Designing an antibody Fv against a chromo domain protein of Macrosiphum euphorbiae

The site on this chromo domain-containing protein from Macrosiphum euphorbiae posed a problem of mixed chemistry. Its strands offered hydrophobic side chains, which favor burial, while the adjoining loops carried acidic groups, which are costly to remove from water without a polar partner. An antibody had to accommodate both within one interface.

Target sequence: MSVRENDNTTTPNSETKIMEEILGVTKFDENLTFLVKWANIEEPQIILAEQLNLLYPQKVIKYYEARLRFD

Starting Fv: VH: EVQLVESGAEVKKPGASVKVSCKASGYNFLDSVMTWVRQAPGQGLEWMGWIIPDIGFTNYAQRLQGRVTMTTDTSTSTAYMELRSLRSDDTAVYYCARVRLSRDRGINFYFDPWGQGTLVTVSS VL: DIQMTQSPSSLSASVGDRVTITCRASQSIGYLLNWYQQKPGKAPKLLISAATSLQSGVPSRFSGSGSGTDFTLTISSLQPDDFATYYCQQGSLYNITFGQGTKLEIK

All structures were computed, and the verdicts on binding came from those models rather than from measurement. Heavy- and light-chain residues carry the prefixes H: and L:, with sequential numbering along each chain, and target residues have no prefix. Each mutant was made from, and compared with, the parent sequence, meaning the best design up to that point.

Mutant 1. With L:Tyr94Met, the binder was predicted to bind the target more tightly. The CDR-L3 tyrosine had rested against Ile41, Glu43 and Gln45, whereas methionine reached Ile46. L:Asn95 gained contact with Glu43, although H:Ile52 and L:Leu93 left Ile46 and H:Asn59 left Glu43. A flexible, nonpolar chain may have suited the isoleucine in this particular arrangement of the loop. The mutant became the parent sequence.

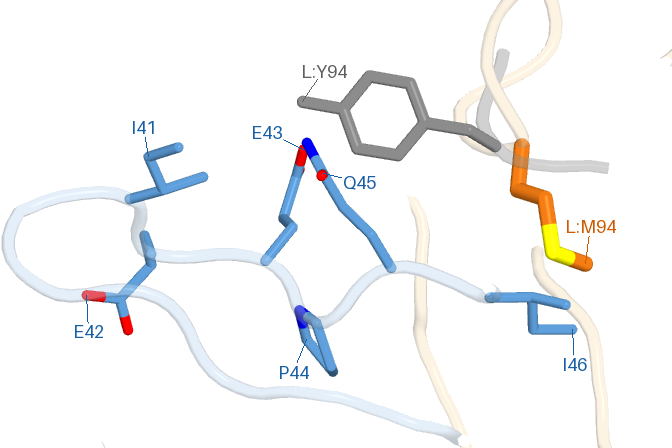
L:Tyr94Met beside target residues Ile41 to Ile46, with the old side chain in gray, the new one in orange and the target in blue. The close-ups each come from a single predicted structure, whose polar contacts are dashed; some don't hold up in repeat predictions, and the text doesn't count them.

Mutant 2. Relative to the parent sequence, H:Asp54Ser + L:Ser28Arg + L:Leu32Tyr seemed in the models to leave complex formation unaffected. Serine preserved the CDR-H2 hydrogen bond to Thr26 but packed less against it. In CDR-L1, arginine formed a new salt bridge with Asp7, while tyrosine lost the leucine's marginal contact with Asn8. The effects may have been small or may have cancelled, and none of the mutations was kept.

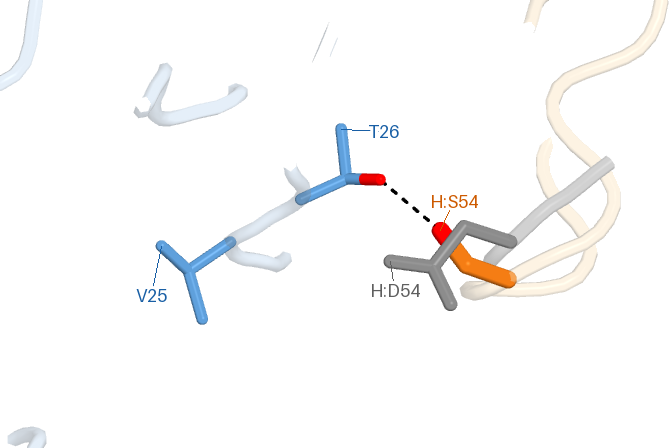
H:Asp54Ser near Val25 and Thr26.

Mutant 3. The L:Asn95Pro variant was expected to bind more avidly than the parent sequence. Proline gave up a hydrogen bond to Glu43 but still lay against that residue. Elsewhere, H:Trp50 gained Ile46, H:Ile52 gained Thr26 and L:Leu93 gained Gln45, while L:Met94 left Ile46 and H:Asp31 lost a salt bridge with Lys27. Because proline restricts the backbone, it may have held CDR-L3 in a favorable shape. The mutation was carried forward.

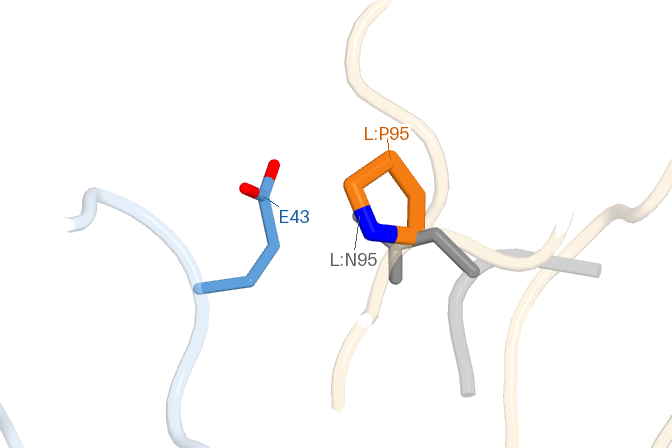
L:Asn95Pro beside Glu43.

Mutant 4. Applied to this binder, H:Trp50Phe + H:Arg103Lys + H:Ile107Leu was predicted to benefit binding. The smaller CDR-H2 ring still covered Leu35 and Ile46. In CDR-H3, lysine lost the arginine's salt bridge with Glu50, but retained the Asn31 hydrogen bond and Leu48 contact and now packed against Asn31 too. Leucine touched Ile47 as well as Leu48, and H:Leu101 gained Asp29 and Asn31. Closer packing plausibly outweighed the lost ion pair, though no single mutation could be credited. All three entered the parent sequence.

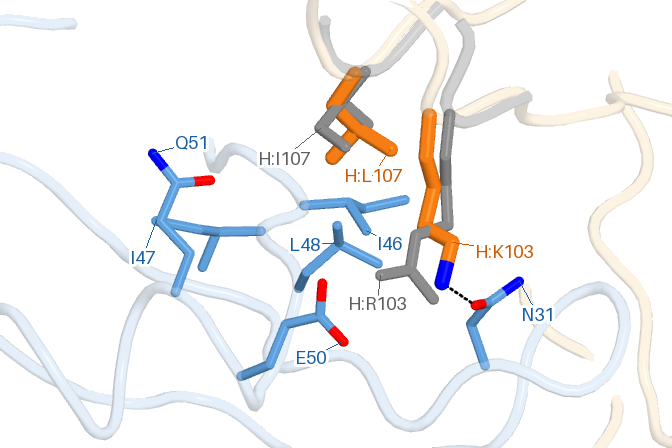
H:Arg103Lys and H:Ile107Leu near Asn31, Ile47, Leu48 and Glu50.

Mutant 5. With H:Ile52Glu + H:Arg100Ile + L:Pro95Glu, predicted binding was far weaker. The model could not place the binder reliably, so the new contacts were unknown. Previously, H:Ile52 had lain against Thr26, H:Arg100 had paired with Asp29, and L:Pro95 had touched Glu43. Removing a positive charge and adding two negative ones probably suited this acidic surface poorly. The mutant was discarded.

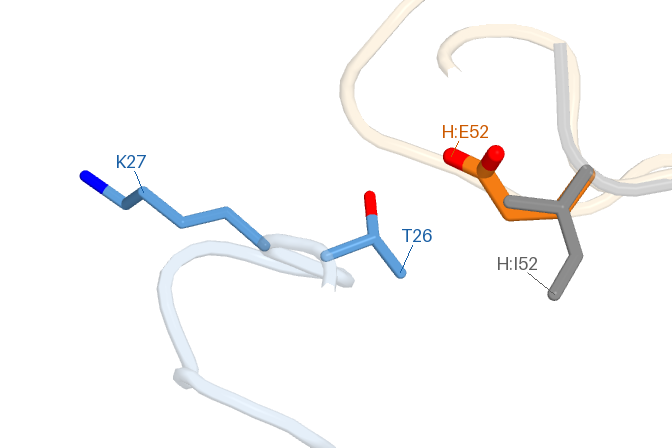
H:Ile52Glu near Thr26 and Lys27, with the mutant laid onto the parent's pose.

Mutant 6. Relative to the parent sequence, L:Pro95Lys was computed to disfavor complex formation. Lysine formed a salt bridge with Glu43, but the binder shifted on the target. H:Ile52 lost Thr26, H:Phe57 lost Leu23 and H:Asn59 lost Pro44, although H:Ile55 gained Leu35. An exposed ion pair, which competes with water, apparently could not repay the disturbed packing. Proline was retained.

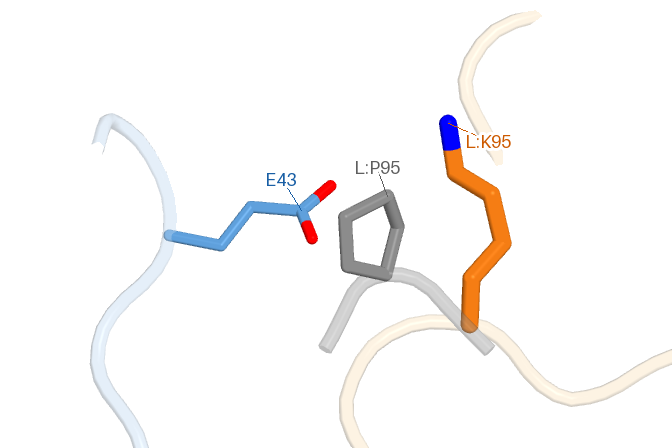
L:Pro95Lys beside Glu43.

Mutant 7. The L:Met94Thr variant was predicted to bind far less avidly than the parent sequence. Threonine kept the backbone hydrogen bond to Gln45 and added hydrogen bonds to Gln45 and the Pro44 backbone. However, the methionine's packing against Gln45 disappeared, as did that of H:Arg100 against Asp29. A short, β-branched residue may have filled the space poorly, though the contacts hardly explained so large a decline. Methionine stayed.

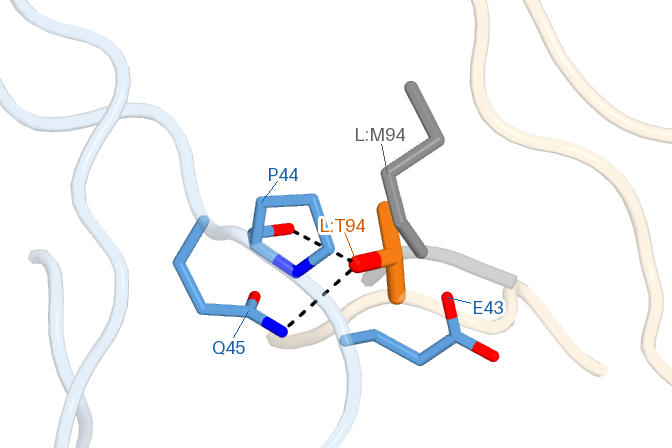
L:Met94Thr near Glu43, Pro44 and Gln45.

Mutant 8. In this binder, H:Phe57Asp was predicted to be detrimental to binding. The CDR-H2 ring had spanned Leu23, Leu35 and Pro44, of which aspartate reached only Leu35. H:Asn59 exchanged its hydrogen bond to Glu43 for one to the Pro44 backbone, and L:Asp1 came near the like-charged Glu43. A small carboxylate was presumably a poor cover for this nonpolar patch, and the mutation was dropped.

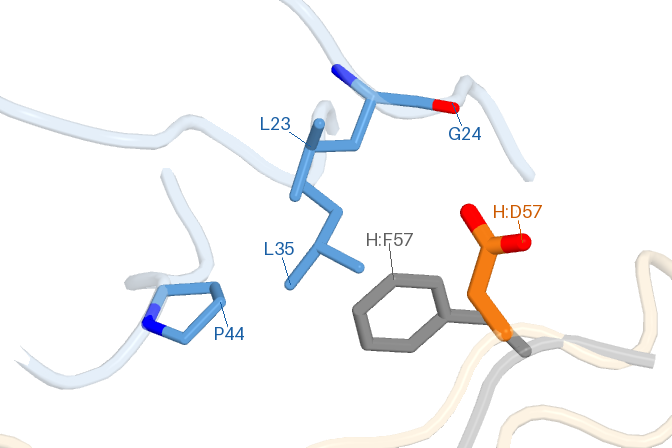
H:Phe57Asp near Leu23, Leu35 and Pro44.

Mutant 9. With H:Val33Trp, the modelled binder appeared to bind much less tightly. The CDR-H1 valine had sat against Phe28, and tryptophan touched both Phe28 and Ile46. H:Ser32 gained a hydrogen bond to Asp29, but H:Arg98 lost its salt bridge there, and H:Leu101 no longer packed against Asp29 or Asn31. The bulky indole probably crowded CDR-H3 out of its preferred position. Valine was kept.

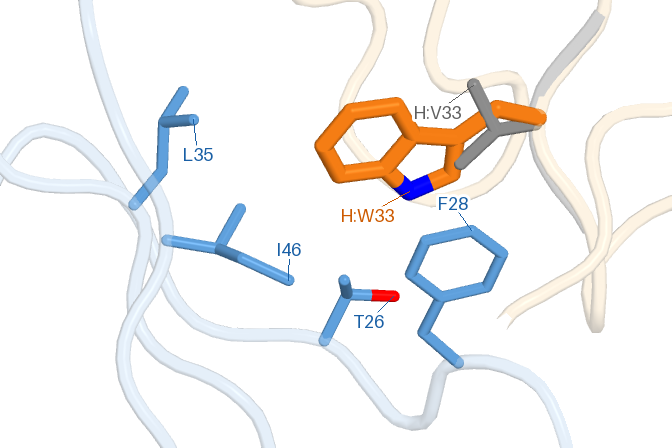
H:Val33Trp near Phe28 and Ile46, with the parent laid onto the mutant's pose.

Mutant 10. Compared with the parent sequence, H:Leu101Ala was predicted to disfavor complex formation strongly. Alanine retained the Phe28 contact and the backbone hydrogen bond to Asp29, but lost the leucine's packing against Asp29 and Asn31. H:Lys103 also stopped packing against Asn31. Since the backbone interaction survived, the decline pointed to the space filled by the leucine side chain. The parent sequence stood.

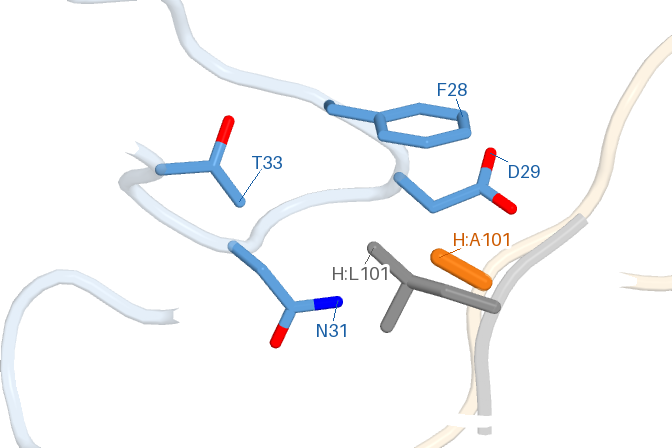
H:Leu101Ala near Phe28, Asp29 and Asn31.

Mutant 11. The H:Phe57Tyr + H:Leu101Ser + H:Leu107Gln variant was expected to bind less avidly than the parent sequence. Tyrosine held Leu35 and Pro44 but lost Leu23, and serine lost the same packing as alanine had at H:101. Glutamine maintained contact with Ile47 and Leu48 and added a hydrogen bond to the Leu48 backbone. Reduced packing was a likely cause, although the three effects could not be separated. None was adopted.

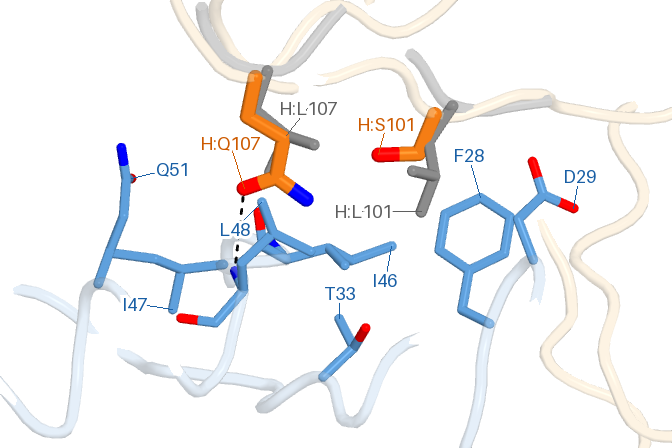
H:Leu107Gln and H:Leu101Ser near Phe28, Asp29, Ile47 and Leu48.

Mutant 12. Introducing H:Val99Thr + L:Leu93Phe + L:Pro95Arg was predicted to harm binding. Threonine still touched Phe28, but phenylalanine lost the leucine's contact with Gln45. Arginine lay against Glu43 and formed a salt bridge with it. The same CDR-H2 contacts with Thr26, Leu23 and Pro44 disappeared as in mutant 6, suggesting that replacing the proline again contributed. The parent sequence was unchanged.

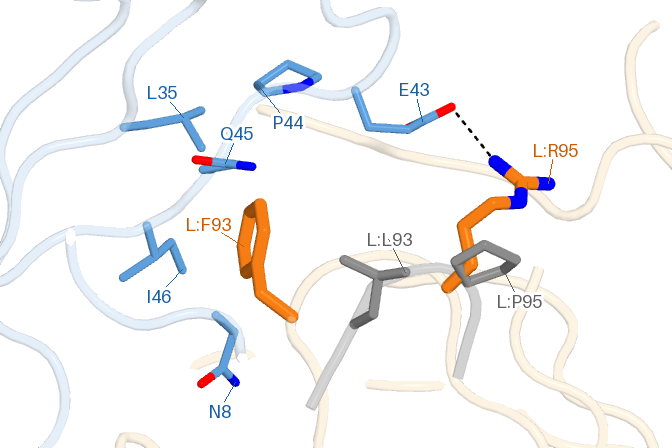
L:Leu93Phe and L:Pro95Arg near Glu43, Gln45 and Ile46, with the parent laid onto the mutant's pose.

Mutant 13. With H:Asp54Gly + H:Leu101Gln + H:Phe109Asn, the binder was computed to bind far less tightly. Glycine lost the hydrogen bond to Thr26. Glutamine gained one to Asn31 as H:Lys103 lost its own, but did not reproduce the leucine's packing against Asp29 and Asn31. Asparagine only grazed Phe28, where the CDR-H3 ring had covered both Phe28 and Ile46. H:Leu107 and L:Met94 picked up Ile46, yet the hydrophobic center was probably left underfilled. The set was rejected.

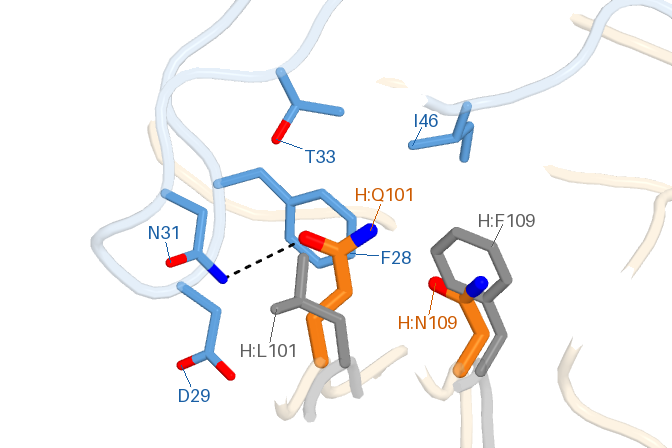
H:Leu101Gln and H:Phe109Asn near Phe28, Asn31 and Ile46.

Mutant 14. Relative to the parent sequence, H:Val33Gly seemed in the models to disfavor the complex greatly. Lacking a side chain, glycine scarcely reached Phe28. CDR-H2 also lost contacts with Thr26, Leu23 and Pro44, which new contacts from H:Ser32 to Asp29 and H:Leu107 to Ile46 did not appear to offset. Together with mutant 9, this suggested a space sized for a compact side chain. Valine remained.

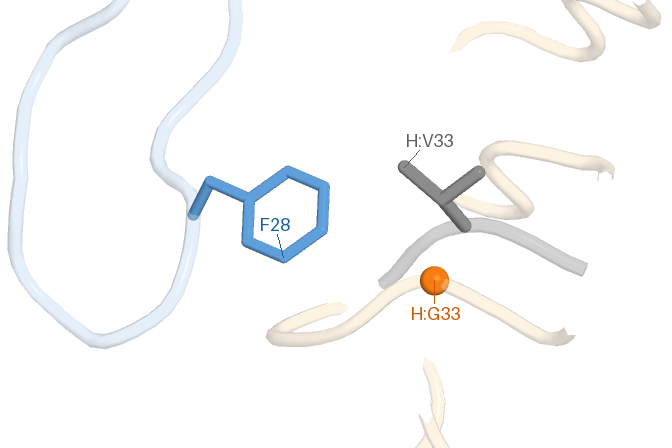
H:Val33Gly beside Phe28.

Mutant 15. The H:Asp31Glu + H:Ile55Val + H:Asn59Gln variant was predicted to bind less avidly than the parent sequence. The CDR-H1 aspartate had hydrogen-bonded to the backbone of Phe28, Asp29 and Glu30. The longer glutamate formed a salt bridge with Lys27 but kept only the bond between its own backbone and that of Asp29. Valine lost the packing against Thr26, and glutamine touched Glu43 without the asparagine's hydrogen bond. Each change was chemically conservative, but side-chain length evidently mattered somewhere in the set, which was not kept.

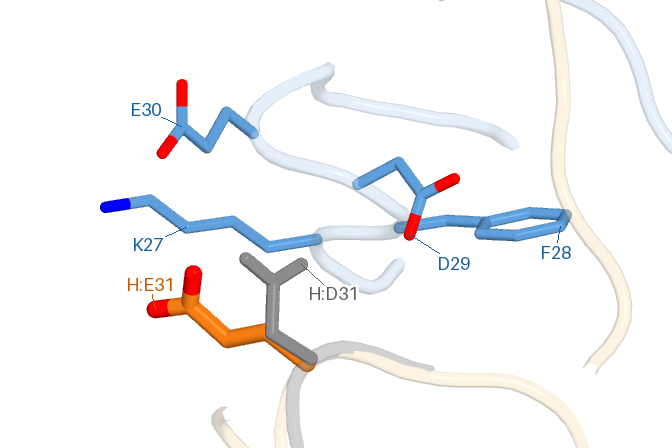
H:Asp31Glu beside Lys27, Phe28, Asp29 and Glu30.

Mutant 16. Applied to this binder, L:Met94Tyr was predicted to be neutral for binding. The restored tyrosine kept the backbone hydrogen bond to Gln45 and packed against Ile46 instead of Gln45, while H:Arg100 lost packing against Asp29. Methionine's advantage in mutant 1 thus seemed to depend on context, perhaps on the neighboring residue, now L:Pro95. Methionine was retained.

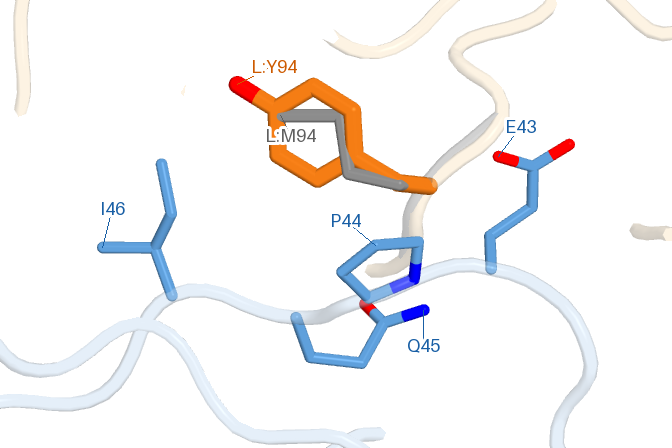
L:Met94Tyr near Gln45 and Ile46, with the parent laid onto the mutant's pose.

Mutant 17. With H:Ser32Glu, the binder was expected to bind less tightly. The CDR-H1 serine had only brushed Lys27, and glutamate made no consistent contact with the target. However, H:Arg98 lost its salt bridge with Asp29. The added carboxylate may have competed for the arginine or repelled the acidic loop. Serine was kept.

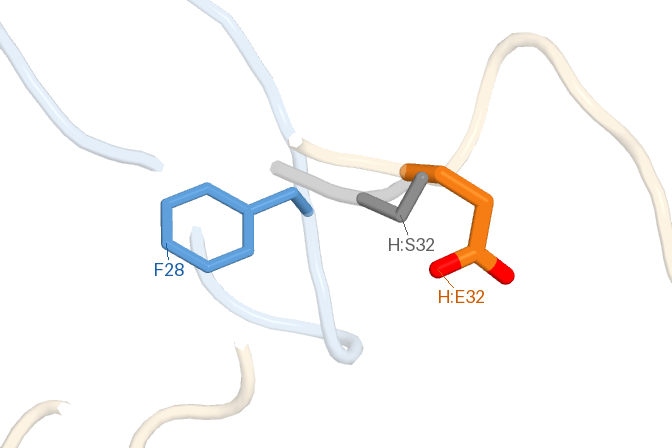
H:Ser32Glu near Phe28.

The best design overall was mutant 4, which carried H:Trp50Phe + H:Arg103Lys + H:Ile107Leu + L:Tyr94Met + L:Asn95Pro. Its interface was modelled with confidence, and it was predicted to bind far better than the starting Fv.

Final Fv: VH: EVQLVESGAEVKKPGASVKVSCKASGYNFLDSVMTWVRQAPGQGLEWMGFIIPDIGFTNYAQRLQGRVTMTTDTSTSTAYMELRSLRSDDTAVYYCARVRLSKDRGLNFYFDPWGQGTLVTVSS VL: DIQMTQSPSSLSASVGDRVTITCRASQSIGYLLNWYQQKPGKAPKLLISAATSLQSGVPSRFSGSGSGTDFTLTISSLQPDDFATYYCQQGSLMPITFGQGTKLEIK

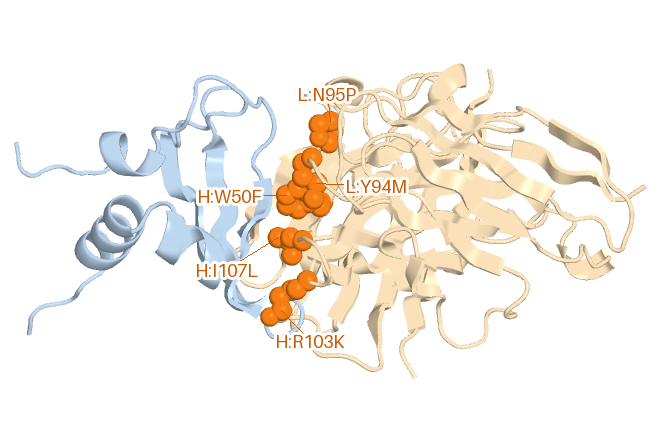
The final complex, with the target in pale blue, the binder in pale orange and the mutated side chains as orange spheres.

The predictions favored a binder that fitted closely around the target's hydrophobic residues. Phe28 was enclosed by H:Val33, H:Val99, H:Leu101 and H:Phe109, with the clearest evidence for a compact residue at H:33 and a full-sized aliphatic one at H:101. Aromatic rings at H:50 and H:57 covered Leu23, Leu35, Pro44 and Ile46, while H:Leu107 met Ile47 and Leu48. In CDR-L3, the preferred residues were a large one at L:94, either methionine or tyrosine, and proline at L:95.

Around this core, the favored design paired Asp29 with H:Arg98 and H:Arg100, and placed the short H:Asp31 against the backbone from Phe28 to Glu30. The models argued against new acidic residues at H:32 and H:57, against overfilling or emptying the space beside Phe28, and against trading good packing for an extra hydrogen bond or a salt bridge to Glu43.